# Designing a minibinder against serine acetyltransferase

Serine acetyltransferase is an enzyme of cysteine biosynthesis. The site considered here is a set of strands and loops where valines and a leucine lie among asparagines and arginines.

Target sequence, possibly a single domain: MDIPTSTRIDGNPIVHHPVGLVISDNAHIENNVQLRQNTTIGVRRSGGPAPRLREGADIGANVVILGGVTVGERATIGAGSVVLIDIPPGAIAVGNPARIVRKDQ

Starting binder, 71 residues: SISKKEFKKILDFLVKNAKKDINEAVYYLIKNADKFNKKYFEKILKKVKKYEKSQVARTIITILKAYIKDL

Structure prediction before any mutation:
Amino acid sequence: MDIPTSTRIDGNPIVHHPVGLVISDNAHIENNVQLRQNTTIGVRRSGGPAPRLREGADIGANVVILGGVTVGERATIGAGSVVLIDIPPGAIAVGNPARIVRKDQ
Amino acid sequence: SISKKEFKKILDFLVKNAKKDINEAVYYLIKNADKFNKKYFEKILKKVKKYEKSQVARTIITILKAYIKDL
Repeated sequence: MDIPTSTRIDGNPIVHHPVGLVISDNAHIENNVQLRQNTTIGVRRSGGPAPRLREGADIGANVVILGGVTVGERATIGAGSVVLIDIPPGAIAVGNPARIVRKDQ
Repeated sequence: SISKKEFKKILDFLVKNAKKDINEAVYYLIKNADKFNKKYFEKILKKVKKYEKSQVARTIITILKAYIKDL
């Protein structure tokens, strides 16, 4: 697991399996975010905006999240997804590229 | 901007990893993305498409398409 010193992690992210987890500088991971293996969270370009994962977001294995996107509170990202858009709170997104398949709970 | 020699080193690394290690391939692409113009991204895309049966390569392809769209 490779987390740069400028990454902001609020409280207790839940890391189920840390193998292959890469989180870039300036990413903001809020409390109770669940992270799984082989997942990359990063900027699209040097100095660009980094992802924000809001409280309770549930990130599957083998996920890629890039750019200044926000994954909303308690949103679910299906395994293997490539997230390049904002995901609303409580939404479920899957696919490569990820699409919202359920917007609220 | 980068030289053709430096670009080839980056391209060779991405192709090497497109079959095996999603984190290495994605991280390396993102780390070097600022060095590329649209033409360079299109060259990488053409090369990586040859390996599109690989899930890693398909992920790289999606990211490359996003970069090209941004430019």

The binder meets the site with helices 2 and 4. All structures and outcomes here are computed predictions, with nothing measured in an experiment. Each round makes one or more swaps in the reference, the best design so far, and is compared with it.

## Helix 4 and the target's loops

What happens with phenylalanine in place of the binder's Arg58, which grazes target Asn96, and tyrosine in place of Thr59, which rests on target Val82?

Predicted binding is reduced, and the binder has no reliable placement. The rings may be too bulky, but their effects cannot be separated.

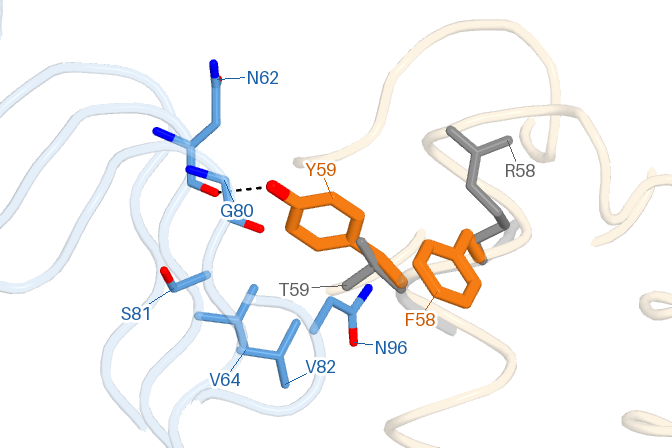
Phenylalanine for Arg58 and tyrosine for Thr59 near target Val82 and Asn96, with old side chains gray, new ones orange and target residues blue. Throughout, dashed lines are the polar contacts of just the one model drawn; the text goes by what most predictions agree on, which may be fewer bonds.

What about lysine in place of Asp70, which forms a salt bridge with target Arg44?

Predicted binding is much weaker, and no dependable complex emerges. Reversing the charge probably turns attraction to the arginine into repulsion.

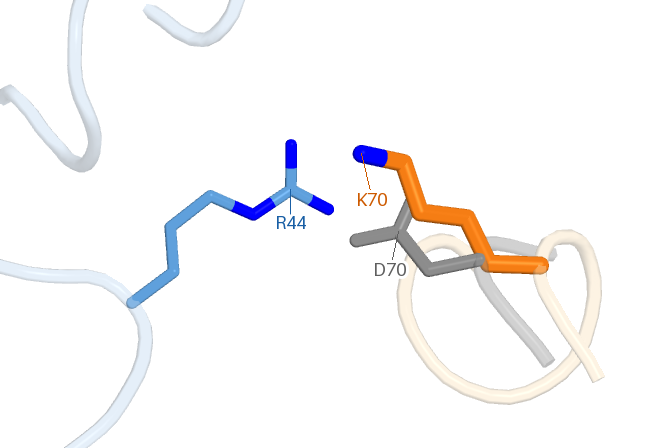
Lysine for Asp70, beside target Arg44.

## Position 23 and the face of helix 4

How does glutamine fare in place of both Asn23 and Leu71? Asn23, in helix 2, hydrogen-bonds to target Thr40 and the Gly20 backbone and touches Val22 and Asn38. The terminal Leu71 has no lasting contact.

Predicted binding is improved, and this becomes the reference. Gln23 keeps those hydrogen bonds but leaves Asn38, while Gln71 brushes target Arg45. The contacts offer no clear explanation.

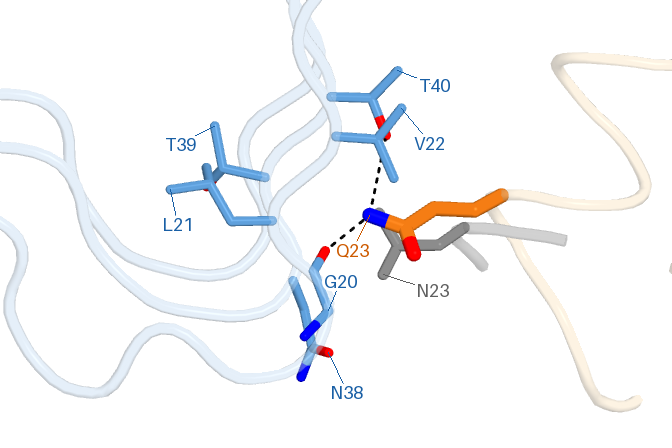
Glutamine for Asn23, near target Gly20, Asn38 and Thr40.

What follows from tyrosine in place of Asn32, serine in place of Thr59 and valine in place of Ala66? Asn32 has no steady partner, Thr59 lies against target Val64 and Val82, and Ala66's backbone hydrogen-bonds to target Arg44.

The design comes out behind in the prediction. Tyr32 stays free, Val66 meets target Arg44 and Leu84, and Ser59 only skims Val82 and Asn96. Losing threonine's methyl group against the valines may contribute.

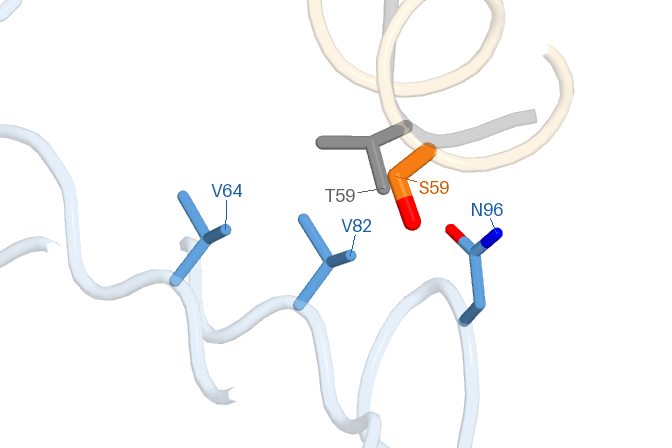
Serine for Thr59, near target Val64 and Val82.

What if alanine replaces Phe7, lysine replaces Ile22 and asparagine returns in place of Gln23? Phe7, in helix 1, has no steady target contact, loop residue Ile22 grazes target Val64, and Gln23 engages target Gly20, Val22 and Thr40.

Predicted binding is stronger, and all three swaps carry forward. Ala7 and Lys22 make no lasting contact, while Asn23 hydrogen-bonds to the backbone of target Asn38. Binder Tyr27 gains target Val22, and Asp34 trades target Arg45 for Ser46. Helix 2 seems to settle differently, though no single swap can take the credit.

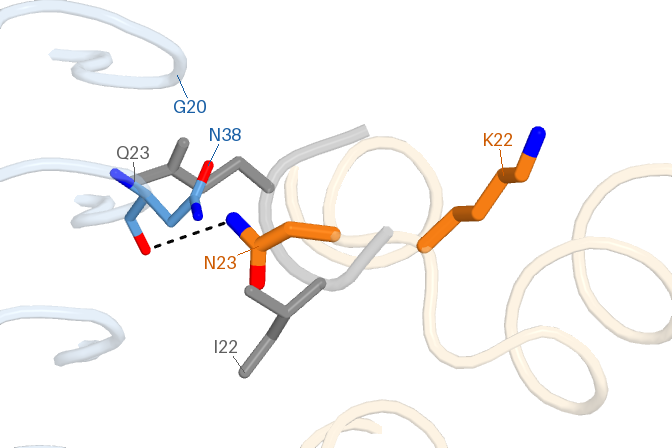
Asparagine for Gln23 and lysine for Ile22 near target Gly20 and Asn38, with the old binder laid onto the new pose.

## Along the two contact helices

What does proline do in place of Ile30, which sits on target Leu66, together with isoleucine in place of Arg58, whose backbone hydrogen-bonds to target Asn96?

The pair is predicted to impair binding greatly. Pro30 still touches Leu66, but Ile58 hardly reaches Asn96, and hydrogen bonds to target Ser46 and Arg44 disappear elsewhere. Proline, lacking a backbone amide hydrogen, may distort helix 2.

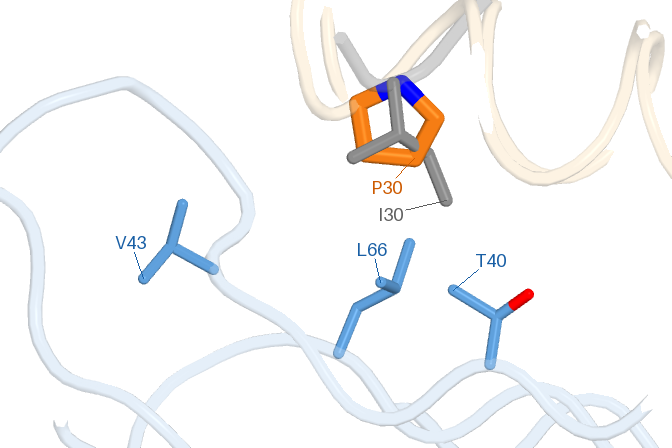
Proline for Ile30, near target Val43 and Leu66.

How about methionine in place of Tyr27, which leans on target Val22, and glutamate in place of Asp70, the partner of target Arg44?

Predicted binding is sharply reduced. With no trustworthy placement, there are no contacts to show which swap matters.

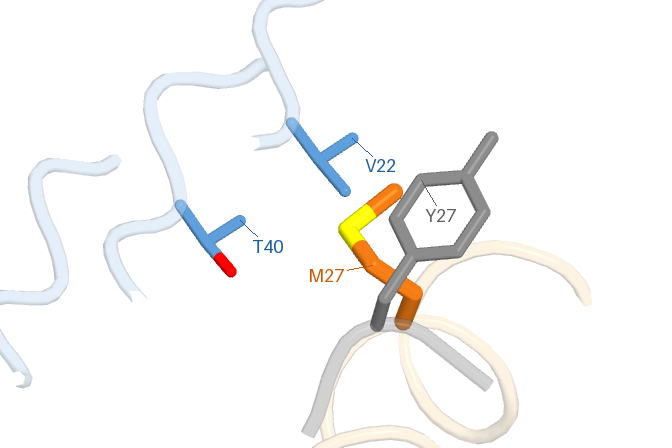
Methionine for Tyr27, near target Val22 and Thr40.

And histidine alone in place of Tyr27, against that same valine?

Predicted binding is essentially unchanged, so tyrosine stays. His27 touches target Gly20 and Val22 and hydrogen-bonds to Thr40. Bonds lost elsewhere, to the backbones of target Ser46 and Arg44, may offset that gain.

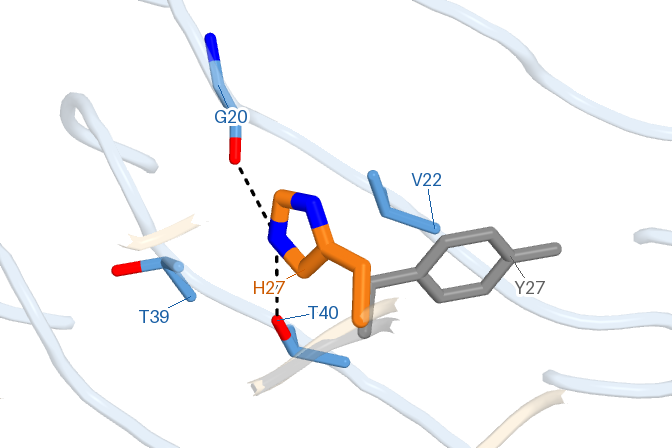
Histidine for Tyr27, near target Gly20, Val22 and Thr40.

What comes of serine in place of Ile30, leucine in place of Phe41 and glutamate in place of Gln55? Ile30 contacts target Leu66, Phe41 in helix 3 has no steady target partner, and Gln55 in helix 4 skims target Asn62 and Gly80.

The design falls far behind in the prediction. Ser30 meets target Val43 instead of Leu66, Leu41 stays off the interface, and Glu55 grazes Gly80. A small polar serine plausibly covers the leucine poorly, although the other swaps may share the blame.

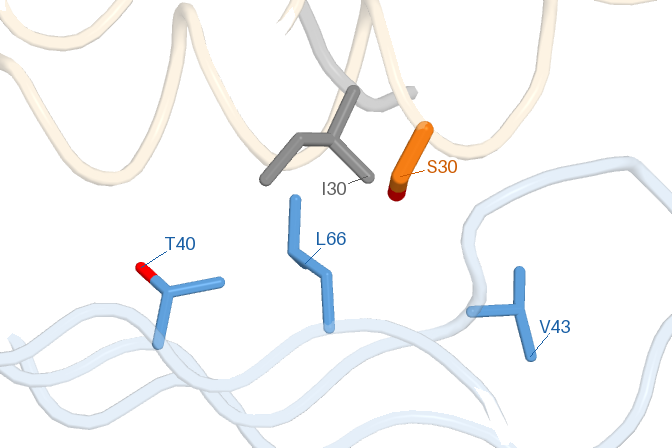
Serine for Ile30, near target Val43 and Leu66.

What happens with glutamate in place of Thr62, which nestles against target Val82 and Pro97 and hydrogen-bonds to Asn96?

Predicted binding is much weaker. Glu62 touches Asn96 and Pro97 but loses Val82 and the hydrogen bond. Threonine's methyl and hydroxyl probably suit this partly nonpolar spot better than a long, charged chain.

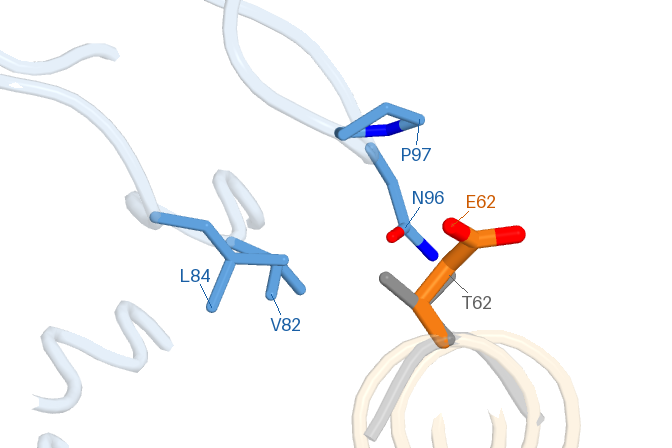
Glutamate for Thr62, near target Val82, Asn96 and Pro97.

What about asparagine in place of Gln55, which only brushes target Asn62 and Gly80?

Predicted binding is about the same, and the reference stands. The shorter Asn55 has no steady contact, suggesting that those light touches add little.

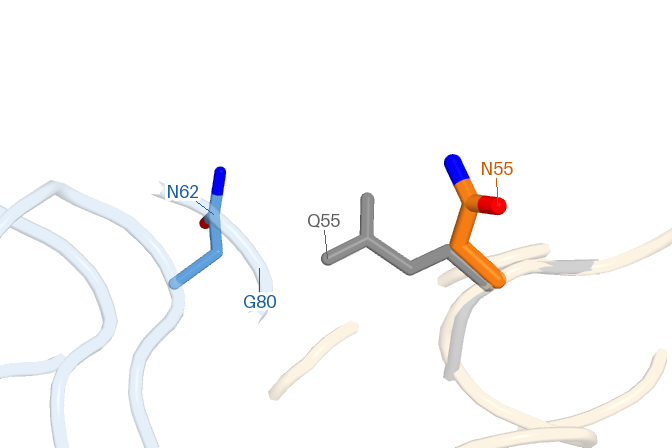
Asparagine for Gln55, near target Asn62 and Gly80.

How does threonine fare in place of Ile30, on target Leu66, with glutamate in place of Arg58, backbone-bonded to target Asn96?

Predicted binding is reduced. Thr30 touches target Leu66 and Arg44, and Glu58 keeps the backbone bond. Binder Lys22 gains contacts, while Asn23 and Tyr27 lose theirs. A more polar residue at 30 or the reversed charge at 58 could be responsible.

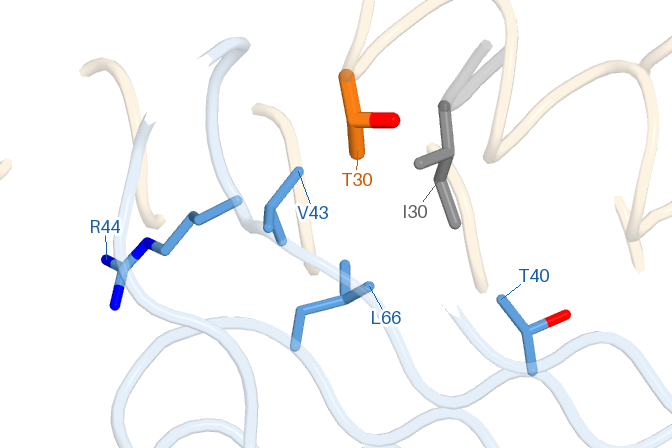
Threonine for Ile30, near target Arg44 and Leu66.

What does valine do in place of Tyr27, whose side chain lies on target Val22?

It is predicted to improve binding and joins the reference. Val27 keeps the Val22 contact, although hydrogen bonds to the backbones of target Asn38, Arg44 and Ser46 are lost elsewhere. A compact nonpolar group may fit more easily, but the contacts alone do not explain the gain.

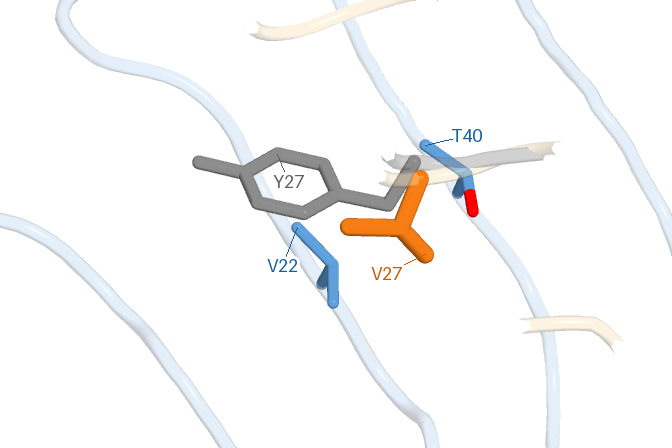
Valine for Tyr27, near target Val22 and Thr40.

## The polar rim

What follows from glutamine in place of Asn23 and glutamate in place of both Asp34 and Asp70? Asn23 touches target Asn38, Asp34 in helix 2 touches target Ser46, and Asp70 pairs with target Arg44.

Predicted binding is greatly reduced. Yet Gln23 hydrogen-bonds to target Asn38 and Thr40, Glu34 bonds to the Ser46 backbone, and Glu70 keeps the salt bridge. Binder Ile30 loses target Thr40 and Ile63 loses target Val64, so the longer chains may disturb the central packing.

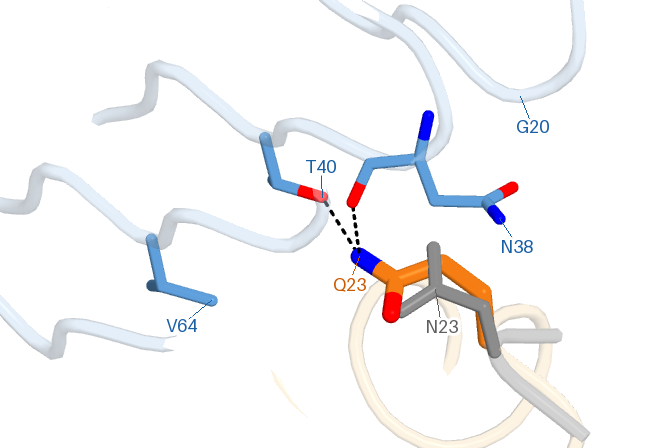
Glutamine for Asn23, near target Asn38 and Thr40.

What if aspartate replaces Asn23, alanine replaces Gln55 and arginine replaces Tyr67? Asn23 contacts target Asn38, Gln55 grazes target Asn62 and Gly80, and Tyr67 in helix 4 rests against target Arg44.

Predicted binding is far weaker, with the binder's position uncertain. Repulsion between Arg67 and target Arg44 is one possible cause, but no swap is isolated.

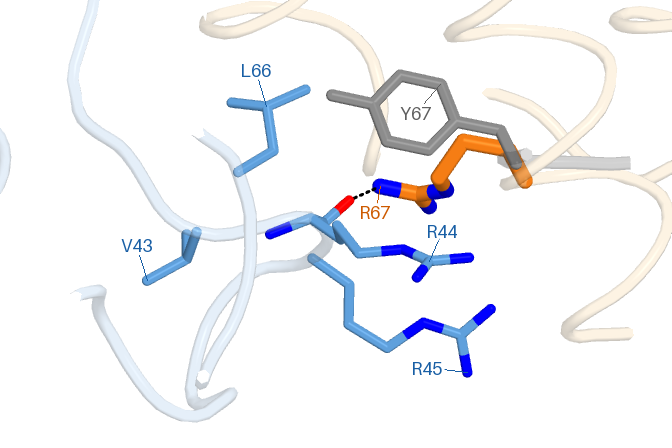
Arginine for Tyr67, near target Arg44 and Arg45.

What about just glutamine in place of Asn23 and glutamate in place of Asp34, the neighbors of target Asn38 and Ser46?

This comes out behind in the prediction, although each new residue hydrogen-bonds to its neighbor. The loss is smaller than when Glu70 accompanies them, suggesting that lengthening Asp70 has its own cost.

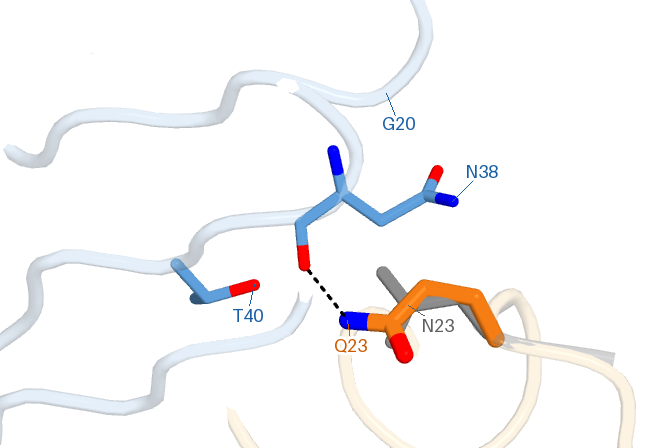
Glutamine for Asn23, near target Gly20, Asn38 and Thr40.

And glutamate in place of both Asp34, on target Ser46, and Asp70, paired with target Arg44?

Predicted binding is much reduced. Glu34 bonds to the Ser46 backbone and Glu70 retains the salt bridge, so the contacts show no obvious fault. Every design with Glu70 falls far behind, which suggests that length matters as well as charge, though that swap is never made alone.

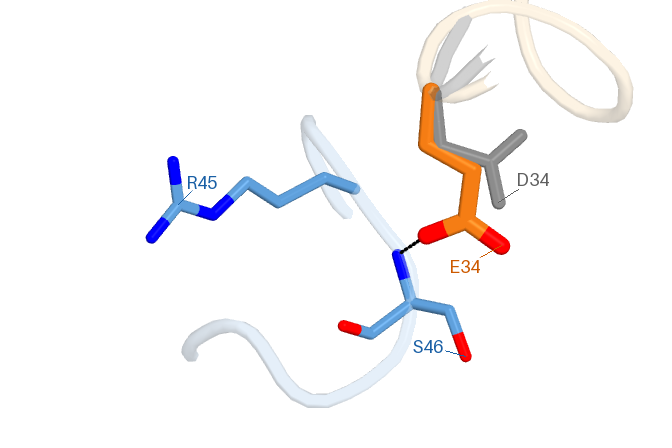
Glutamate for Asp34, near target Arg45 and Ser46.

## The whole interface

The best design is the reference that gains Val27. It differs from the start by alanine in place of Phe7, lysine in place of Ile22, valine in place of Tyr27 and glutamine in place of Leu71. Its predicted binding is far stronger, and its interface is modelled with confidence.

Final binder: SISKKEAKKILDFLVKNAKKDKNEAVVYLIKNADKFNKKYFEKILKKVKKYEKSQVARTIITILKAYIKDQ

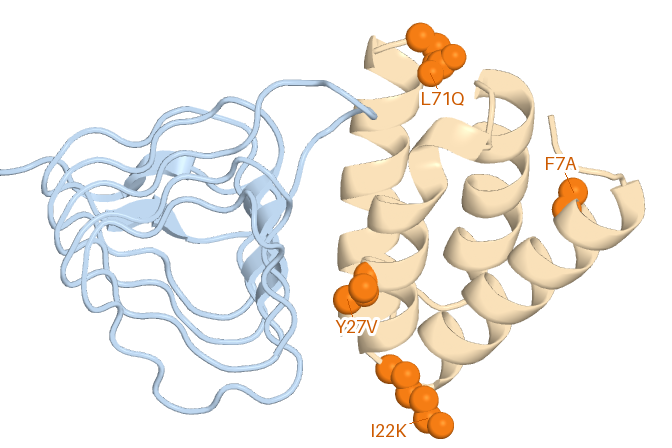
The final complex, with the target pale blue, the binder pale orange and side chains that differ from the start as orange spheres.

The predictions favor a nonpolar center, with binder Val27 on target Val22, Ile30 on Thr40 and Leu66, and Ile63 on Val64 and Leu66. Binder Thr59 covers target Val64 and Val82, while Thr62 combines contact with Val82 and Pro97 with a hydrogen bond to Asn96. At the rim they favor short polar residues: Asn23 by target Asn38, Asp34 by Ser46, and Asp70 paired with Arg44, which binder Tyr67 also touches. Binder Lys31 forms a salt bridge with target Asp2, though no round tests it.

The clearest things to avoid, by these predictions, are a positive charge at binder position 70 and glutamate at 62. Combined swaps also argue, less directly, against proline or polar residues at 30, replacing Thr59, arginine at 67 and longer acids at 34 and 70, even where extra hydrogen bonds appear.